Designing a minibinder against a bacterial peptidyl-prolyl isomerase

The site on this bacterial peptidyl-prolyl cis-trans isomerase poses a problem of mixed chemistry. Aromatic rings and prolines lie among arginines, aspartates and exposed backbone, so a binder must cover greasy surface without stranding polar groups away from water. Every structure and outcome described here comes from computation, and none from the bench.

Target sequence: MTYIDTKIGDGPLAEDEKFYTVHYTGWLPDGTKFDSSVDRGQPFVFPYGARRVIMGWDTGFEGMHVGGKRRILVPWQLAYGAAGRGPIPPKSPLVFDIELISQSATPPEPPAQPAQPAPSTPPPASTSEQPK

The starting binder is a helical protein of 89 residues: SEEERRLMRTMERFMMEMMRIYEENEGSEETERRMEEIEERMEEFFKENPNFELWGFFRQFLIMLPYYRRAYRAFFRRMRRRLREMMRQ

In silico complex, binder last:
Amino acid sequence: MTYIDTKIGDGPLAEDEKFYTVHYTGWLPDGTKFDSSVDRGQPFVFPYGARRVIMGWDTGFEGMHVGGKRRILVPWQLAYGAAGRGPIPPKSPLVFDIELISQSATPPEPPAQPAQPAPSTPPPASTSEQPK
Amino acid sequence: SEEERRLMRTMERFMMEMMRIYEENEGSEETERRMEEIEERMEEFFKENPNFELWGFFRQFLIMLPYYRRAYRAFFRRMRRRLREMMRQ
């Protein structure tokens, strides 16, 4: 898996075993957008490293600082694999733009309303097909 | 559109079914099995009815639901309100 930081965040270093609040955009290799938290106007929250999202996400935020932005290229083995899932074809690598908005030791309060997208990011990215 | 409203109502039904299961059997093995069955039905539904915005919304709901067990009614209410706001846009 490869990545490039497009912005270094000013906040604390991202830590394991935290809940991350993020914005993301996900594209197929042909440029088709398949998901977007910014298009929904609502940040996405998940437990980092808990295997609740694709494997590429469980490690793709490593080394980020809160407020940072990163583009990641996730190989299909770390995404939805040989079978694919829903809108994702078999053996499809994925491109994500990700933004780490915050991290929390406990589940954040349920979102009350959509967050404003970051002005520099056409959003958004990944949802794991695997709930577990 | 009519199509989007149909999809939204189907989403709401799945969410309400999940809430009922949580209220009946919070924390049991039967609760987990029933939730997995609903998850499979939802995945099949989105395979047949691709809508990426609703898919991302649903994934957020599924992933975080177990972590809001003391506040699940508030979580359900907020997510349902969000879904209805998406429909009115």
């Amino acid at each position: 898996m490869t990545y490039i930081d497009t912005k270094i965040g000013d906040g604390p270093l991202a830590e394991d075993e935290k809940f991350y609040t993020v914005h993301y955009t996900g594209w197929l290799p042909d440029g088709t957008k398949f998901d977007s938290s910014v298009d929904r106007g609502q940040p996405f929250v998940f437990p980092y490293g808990a295997r609740r999202v694709i494997m590429g996400w469980d490690t793709g935020f490593e080394g980020m600082h809160v407020g940072g932005k990163r583009r990641i290229l996730v190989p299909w083995q770390l995404a939805y694999g040989a079978a694919g899932r829903g809108p994702i074809p078999p053996k499809s690598p994925l491109v994500f733009d990700i933004e780490l908005i915050s991290q929390s030791a406990t589940p954040p309060e349920p979102p009350a309303q959509p967050a404003q997208p970051a002005p520099s990011t056409p959003p958004p990215a990944s949802t794991s097909e695997q709930p577990k | 559109s009519e199509e989007e409203r149909r999809l939204m109502r189907t989403m709401e039904r799945f969410m309400m079914e999940m809430m009922r299961i949580y209220e009946e059997n919070e924390g049991s093995e039967e609760t987990e099995r029933r939730m997995e069955e609903i998850e499979e039905r939802m995945e099949e539904f989105f395979k047949e009815n691709p809508n990426f915005e609703l898919w991302g919304f649903f994934r957020q709901f599924l992933i975080m639901l177990p972590y809001y067990r003391r506040a699940y009614r508030a979580f359900f209410r907020r997510m349902r309100r969000r879904l209805r706001e998406m429909m009115r846009q």

Each round mutates the incumbent, the best design so far. The mutations come in groups, so their individual effects can only be inferred.

Round 1. With leucine in place of Ile63, glycine in place of Met64 and glutamine in place of Met79, the binder is predicted to underperform the incumbent. No reliable pose emerges. In the incumbent, Ile63 and Met64 together cover the target's Phe19, Phe44, Val45 and Phe46, while Met79 has no consistent partner. Glycine may both uncover this patch and loosen the binder's third helix.

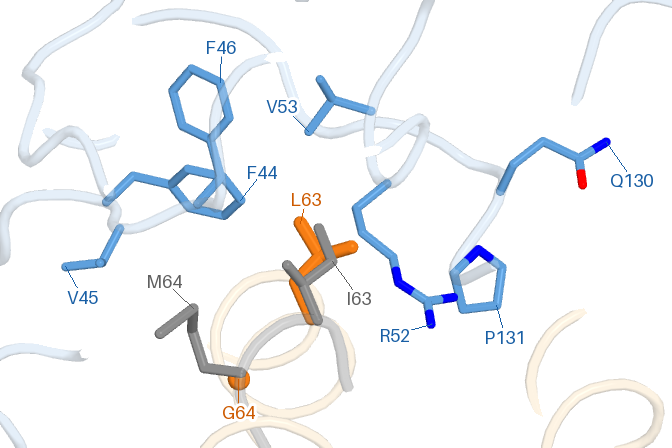
Leu63 and Gly64 are overlaid on the earlier pose near target Phe44, Val45 and Phe46, with old side chains gray, new ones orange and target residues blue. Here and below, any dashes link polar atoms that lie close in one sampled model; a bond that most other predictions lack is treated as absent in the text.

Round 2. What arginine in place of Glu43 and aspartate in place of Glu53 do to predicted binding is reduce it. The binder's placement becomes uncertain. Glu53 only grazes the target, but Glu43 forms a salt bridge with target Arg85, and arginine would plausibly turn that attraction into repulsion.

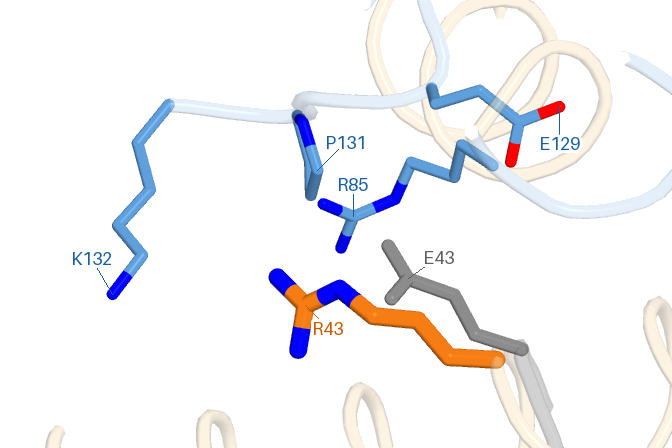
Arg43 is overlaid on the earlier pose near target Arg85.

Round 3. The complex formed with aspartate in place of Glu43 and proline in place of Phe52 is predicted to be far tighter than the incumbent's. Asp43 keeps the salt bridge and rests against target Arg85 and Gly86. Where Phe52 touched target Phe34 and Pro87, Pro52 lies along Lys33, Phe34 and Asp35 and makes a backbone hydrogen bond with Ser36. The binder's Trp55 also gains target Phe34 and Tyr80. A shorter acid and a stiffer loop may allow a closer approach. Both mutations carry forward.

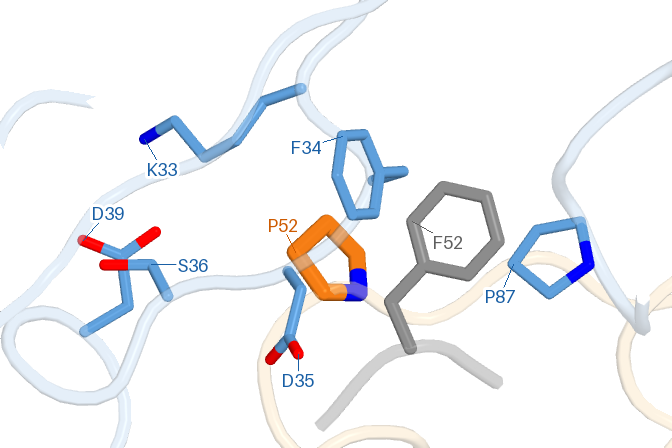
Proline replaces Phe52 beside target Lys33, Phe34, Asp35 and Ser36.

Round 4. With glutamine in place of both Asp43 and Arg82, and arginine in place of Gln60, the binder is predicted to fall far below the incumbent. It finds no dependable pose. Gln43 cannot form a salt bridge, Arg60 brings charge to target Phe44, and Gln82 may miss the hydrogen bond that Arg82 makes to the backbone of target Arg40.

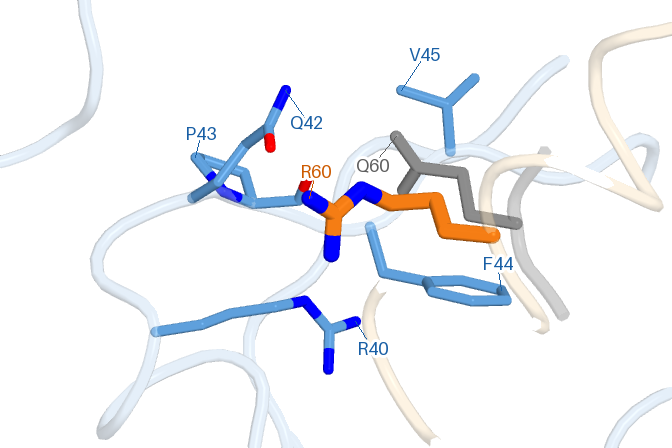
Arg60 is overlaid on the earlier pose near target Arg40, Phe44 and Val45.

Round 5. What tyrosine in place of Lys47, lysine in place of Arg59 and arginine in place of Ile63 do to predicted binding is reduce it sharply. The pose is unresolved. Lys47 had touched target Gly86, and position 59 stays positive. The likeliest problem is Arg63, which puts a charge where isoleucine met the ring of target Phe44.

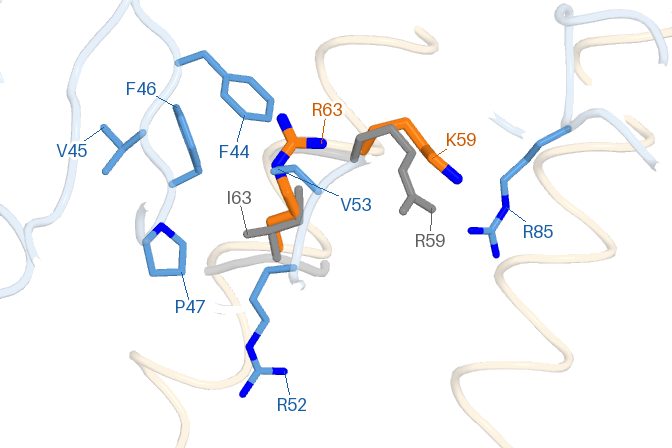
Arg63 and Lys59 are overlaid on the earlier pose near target Phe44, Phe46, Arg52 and Arg85.

Round 6. The complex formed with valine in place of Arg59 and glutamate in place of Gln60 is predicted to be looser. On paper the change looks attractive: it removes a positive charge near target Arg85, and both new residues touch target Phe44. But the binder shifts, its Trp55 leaving target Phe34 and its Lys47 leaving Gly86. A local gain can apparently cost contacts elsewhere.

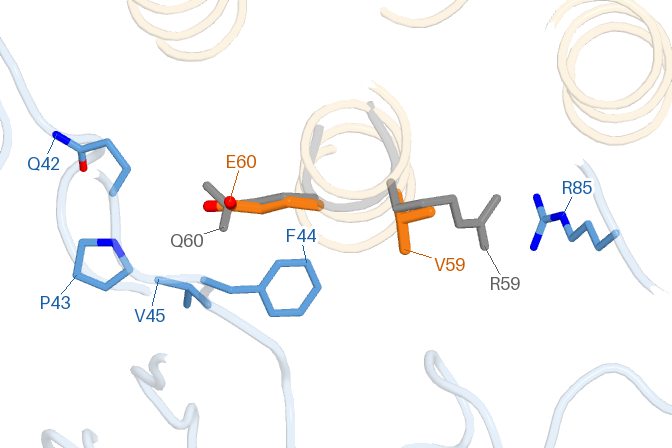
Glu60 and Val59 are shown near target Phe44, Val45 and Arg85.

Round 7. With lysine in place of Pro52 and valine in place of Gln60, the binder is predicted to underperform the incumbent by a wide margin. No trustworthy pose results. Lysine gives up the rigid ring that fitted along target Lys33 to Asp35, while valine, a poor helix former, may alter the contact with target Phe44.

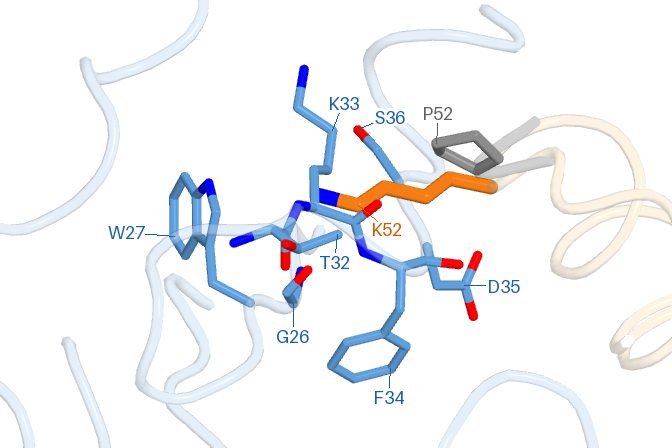
Lys52 is overlaid on the earlier pose near target Lys33, Phe34 and Asp35.

Round 8. What glutamate in place of Asp43 and isoleucine in place of Met64 do to predicted binding is weaken it greatly. Both look conservative, yet the pose becomes unreliable. Glutamate preserves the charge facing target Arg85 but lengthens the side chain, and branched isoleucine may not reach target Phe19 and Val45 as flexible methionine does.

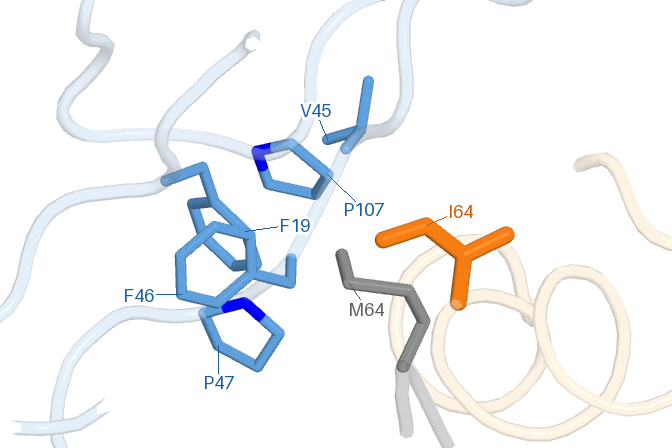
Isoleucine replaces Met64 near target Phe19, Val45 and Phe46.

Round 9. The complex formed with leucine in place of Glu53 and aspartate in place of Arg78 is predicted to be tighter. Like the glutamate, Leu53 lies against target Asp39 and Arg40, but it adds a backbone hydrogen bond to Arg40. Removing an acid beside Asp39 may help. Asp78 merely brushes target Pro110, where arginine had packed, while the binder's Arg82 gains target Pro111. Both mutations are kept.

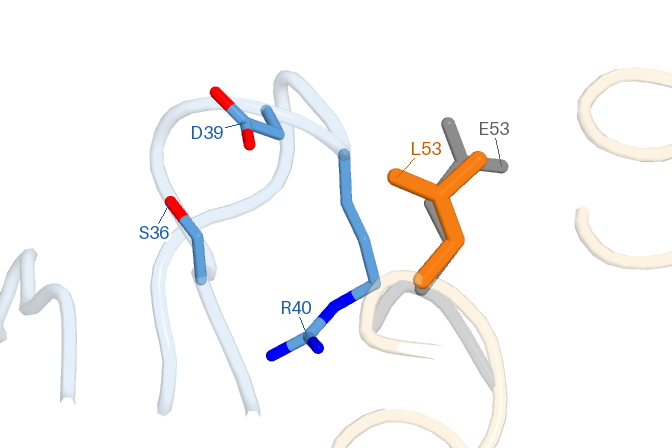
Leucine replaces Glu53 beside target Ser36, Asp39 and Arg40.

Round 10. With tyrosine in place of Asn51 and threonine in place of Arg82, the binder is predicted to do far worse than the incumbent. Neither new residue holds a steady contact. Asn51 had little to lose, but Arg82 hydrogen-bonded to target Gln42 and touched Pro111, probably beyond threonine's reach. The binder shifts, and its loop loses hydrogen bonds to target Ser36 and Arg40.

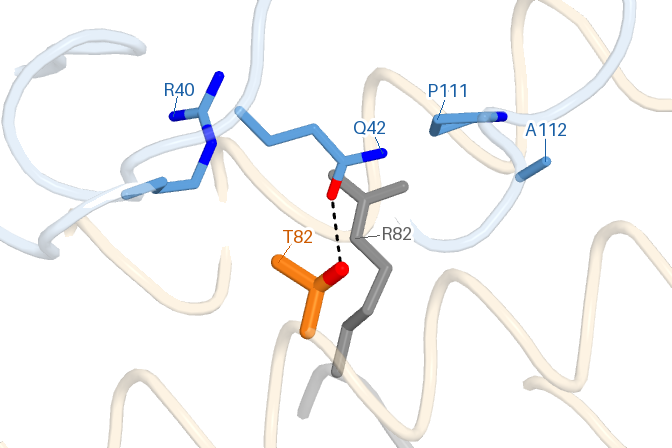
Threonine replaces Arg82 near target Arg40, Gln42 and Pro111.

Round 11. What alanine in place of Leu53, isoleucine in place of Met64 and valine in place of Tyr67 do to predicted binding is reduce it severely. No convincing pose remains. Alanine offers target Asp39 and Arg40 less surface, Ile64 repeats a mutation from round 8, and valine is probably too small to span target Phe19, Pro47 and Pro107 as tyrosine does.

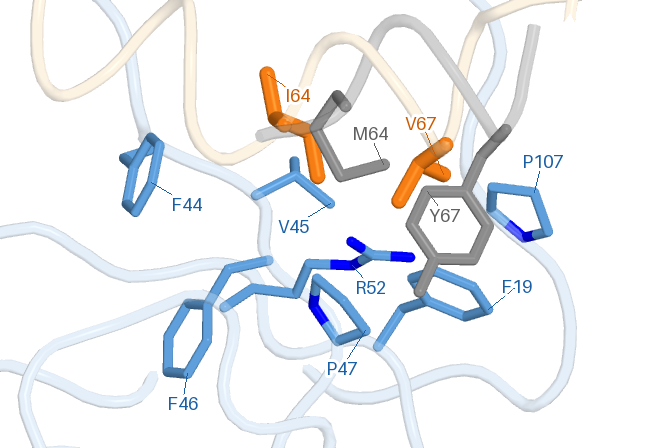
Ile64 and Val67 are shown near target Phe19, Val45, Pro47 and Pro107.

Round 12. The complex formed with methionine in place of Phe75, glutamine in place of Met86 and lysine in place of Gln89 is predicted to be looser. Met75 reaches target Pro114, whereas phenylalanine only skimmed Pro110, and position 89 stays unengaged. Gln86, however, loses methionine's contact with target Arg40, perhaps because that arginine's hydrocarbon stem suits a greasy partner. The loop's hydrogen bonds to target Ser36 and Arg40 also disappear.

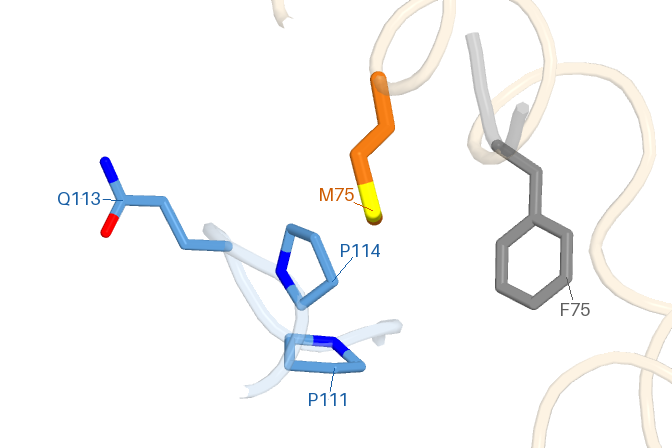
Methionine replaces Phe75 near target Pro111, Gln113 and Pro114, with the old binder overlaid on the new pose.

Round 13. With isoleucine in place of Arg59, lysine in place of Arg82 and leucine in place of Gln89, the binder is predicted to trail the incumbent badly. Lys82 keeps the charge but loses the hydrogen bond to target Gln42, and Leu89 finds no steady partner. Ile59 meets target Phe44 and, as in round 6, the binder shifts. This time its Glu39 loses a salt bridge with target Arg85.

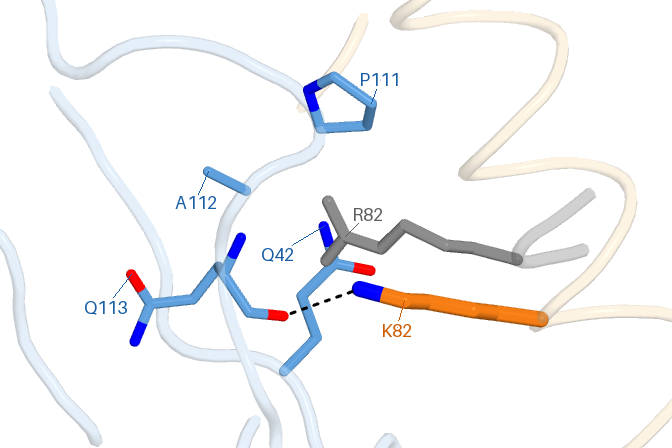
Lysine replaces Arg82 near target Gln42, Pro111 and Gln113.

Round 14. What asparagine in place of Gln60 and tyrosine in place of Arg82 do to predicted binding is lower it steeply. The pose cannot be trusted. The shorter amide may fall short of target Phe44, and tyrosine is unlikely to reproduce arginine's hydrogen bond to target Gln42.

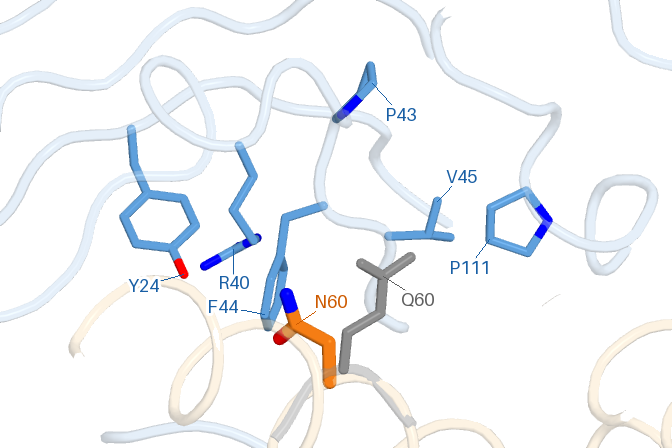
Asn60 is overlaid on the earlier pose near target Pro43, Phe44 and Val45.

Round 15. The complex formed with glutamate in place of Asp43 and arginine in place of Trp55 is predicted to be looser. Tryptophan nestles among target Phe34, Tyr80, Arg85, Pro87 and Ile88, and arginine retains only Pro87, suggesting that this hollow needs a broad ring. In the shifted pose, Glu43 touches target Arg85 without a salt bridge.

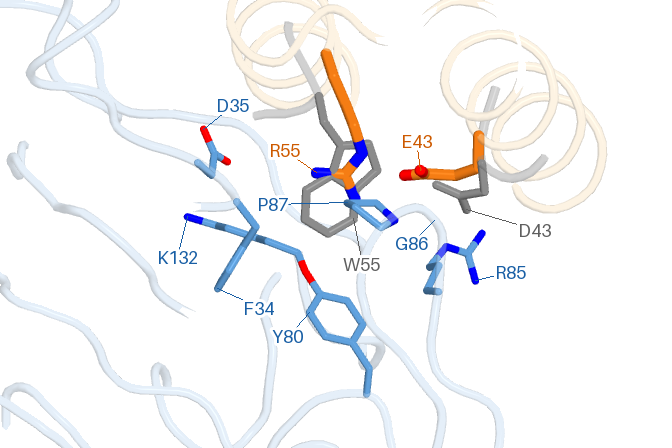
Arg55 and Glu43 are shown near target Phe34, Tyr80, Arg85 and Pro87.

Round 16. With valine in place of Ile63, arginine in place of Glu85 and leucine in place of Met86, the binder is predicted to outperform the incumbent. Val63 keeps target Phe44 and Phe46 and adds packing against Arg52 and Val53, so the smaller residue may seat the helix more closely. The binder's Gln60 hydrogen-bonds to the backbone of target Val45, and its Met64 gains target Phe46. Leu86 preserves the contact with target Arg40, while the binder's new Arg85 has no steady partner. All three carry forward.

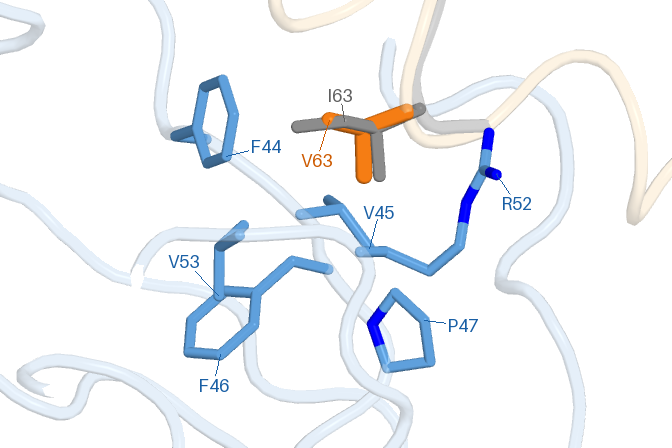
Valine replaces Ile63 among target Phe44, Phe46, Arg52 and Val53.

Round 17. What leucine in place of both Gln60 and Asp78, with methionine in place of Arg82, does to predicted binding is reduce it greatly. No credible pose appears. Asp78 hardly touches the target, but Leu60 lacks the amide that bonds to target Val45, and Met82 may disturb the contact with target Gln42.

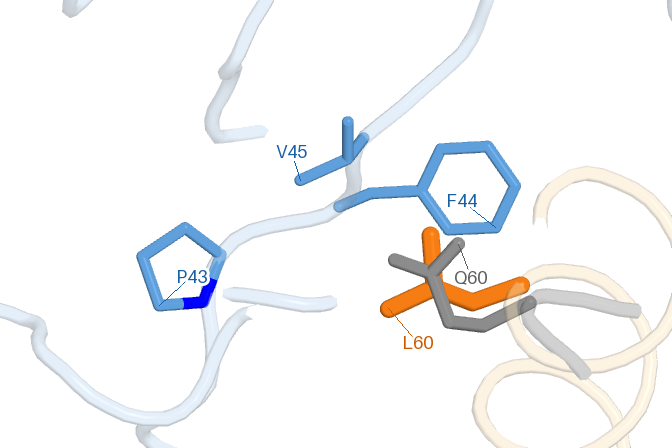
Leu60 is overlaid on the earlier pose near target Pro43, Phe44 and Val45.

Round 18. The complex formed with leucine in place of Trp55, arginine in place of Met64 and tryptophan in place of Phe75 is predicted to be far looser. The pose is again uncertain. Phe75 had no steady contact, but leucine probably underfills tryptophan's hollow, and Arg64 brings charge to the greasy patch around target Phe19 and Phe46.

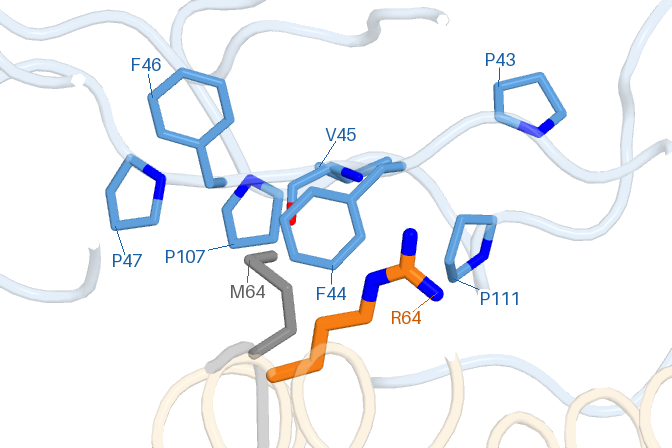
Arg64 is overlaid on the earlier pose near target Val45, Phe46 and Pro107.

The best design is the one from round 16, which includes the mutations of rounds 3 and 9 and is predicted to bind far better than the start: SEEERRLMRTMERFMMEMMRIYEENEGSEETERRMEEIEERMDEFFKENPNPLLWGFFRQFLVMLPYYRRAYRAFFRDMRRRLRRLMRQ

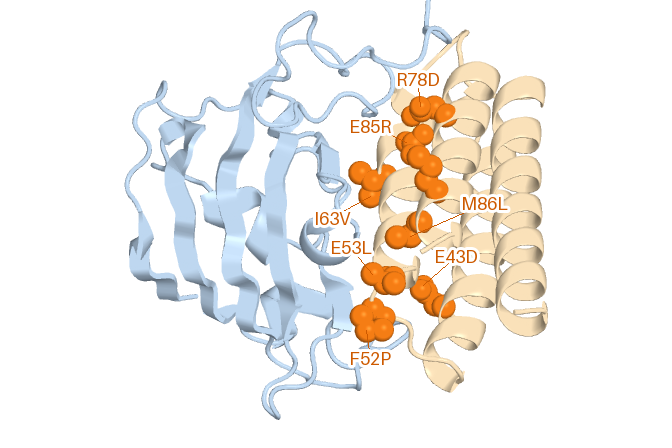
The final complex shows the target in pale blue and the binder in pale orange, with side chains that differ from the start as orange spheres.

The predictions favor a binder that covers two hydrophobic regions. Its Trp55 fills the hollow at target Phe34, Tyr80, Pro87 and Ile88. Compact Val63, flexible Met64 and aromatic Tyr67 cover the surface around target Phe19, Phe44 and Phe46, while Tyr68, never varied, lies along the target's prolines from Pro107 to Pro110.

Around these regions, the favored binder has acids at 39 and 43 facing target Arg85, with aspartate preferred at 43. It has a rigid proline at 52 against target Phe34, and leucines at 53 and 86 against target Arg40. It also keeps Gln60 for the backbone of target Val45 and Arg82 for target Gln42, since every variant replacing either is predicted to bind worse.

The predictions argue against positive charge at binder positions 43, 55, 63 and 64, against shrinking the aromatic residues at 55 and 67, and against trading Arg59 for a branched hydrophobic residue. No mutation is tested alone, so each preference remains an inference.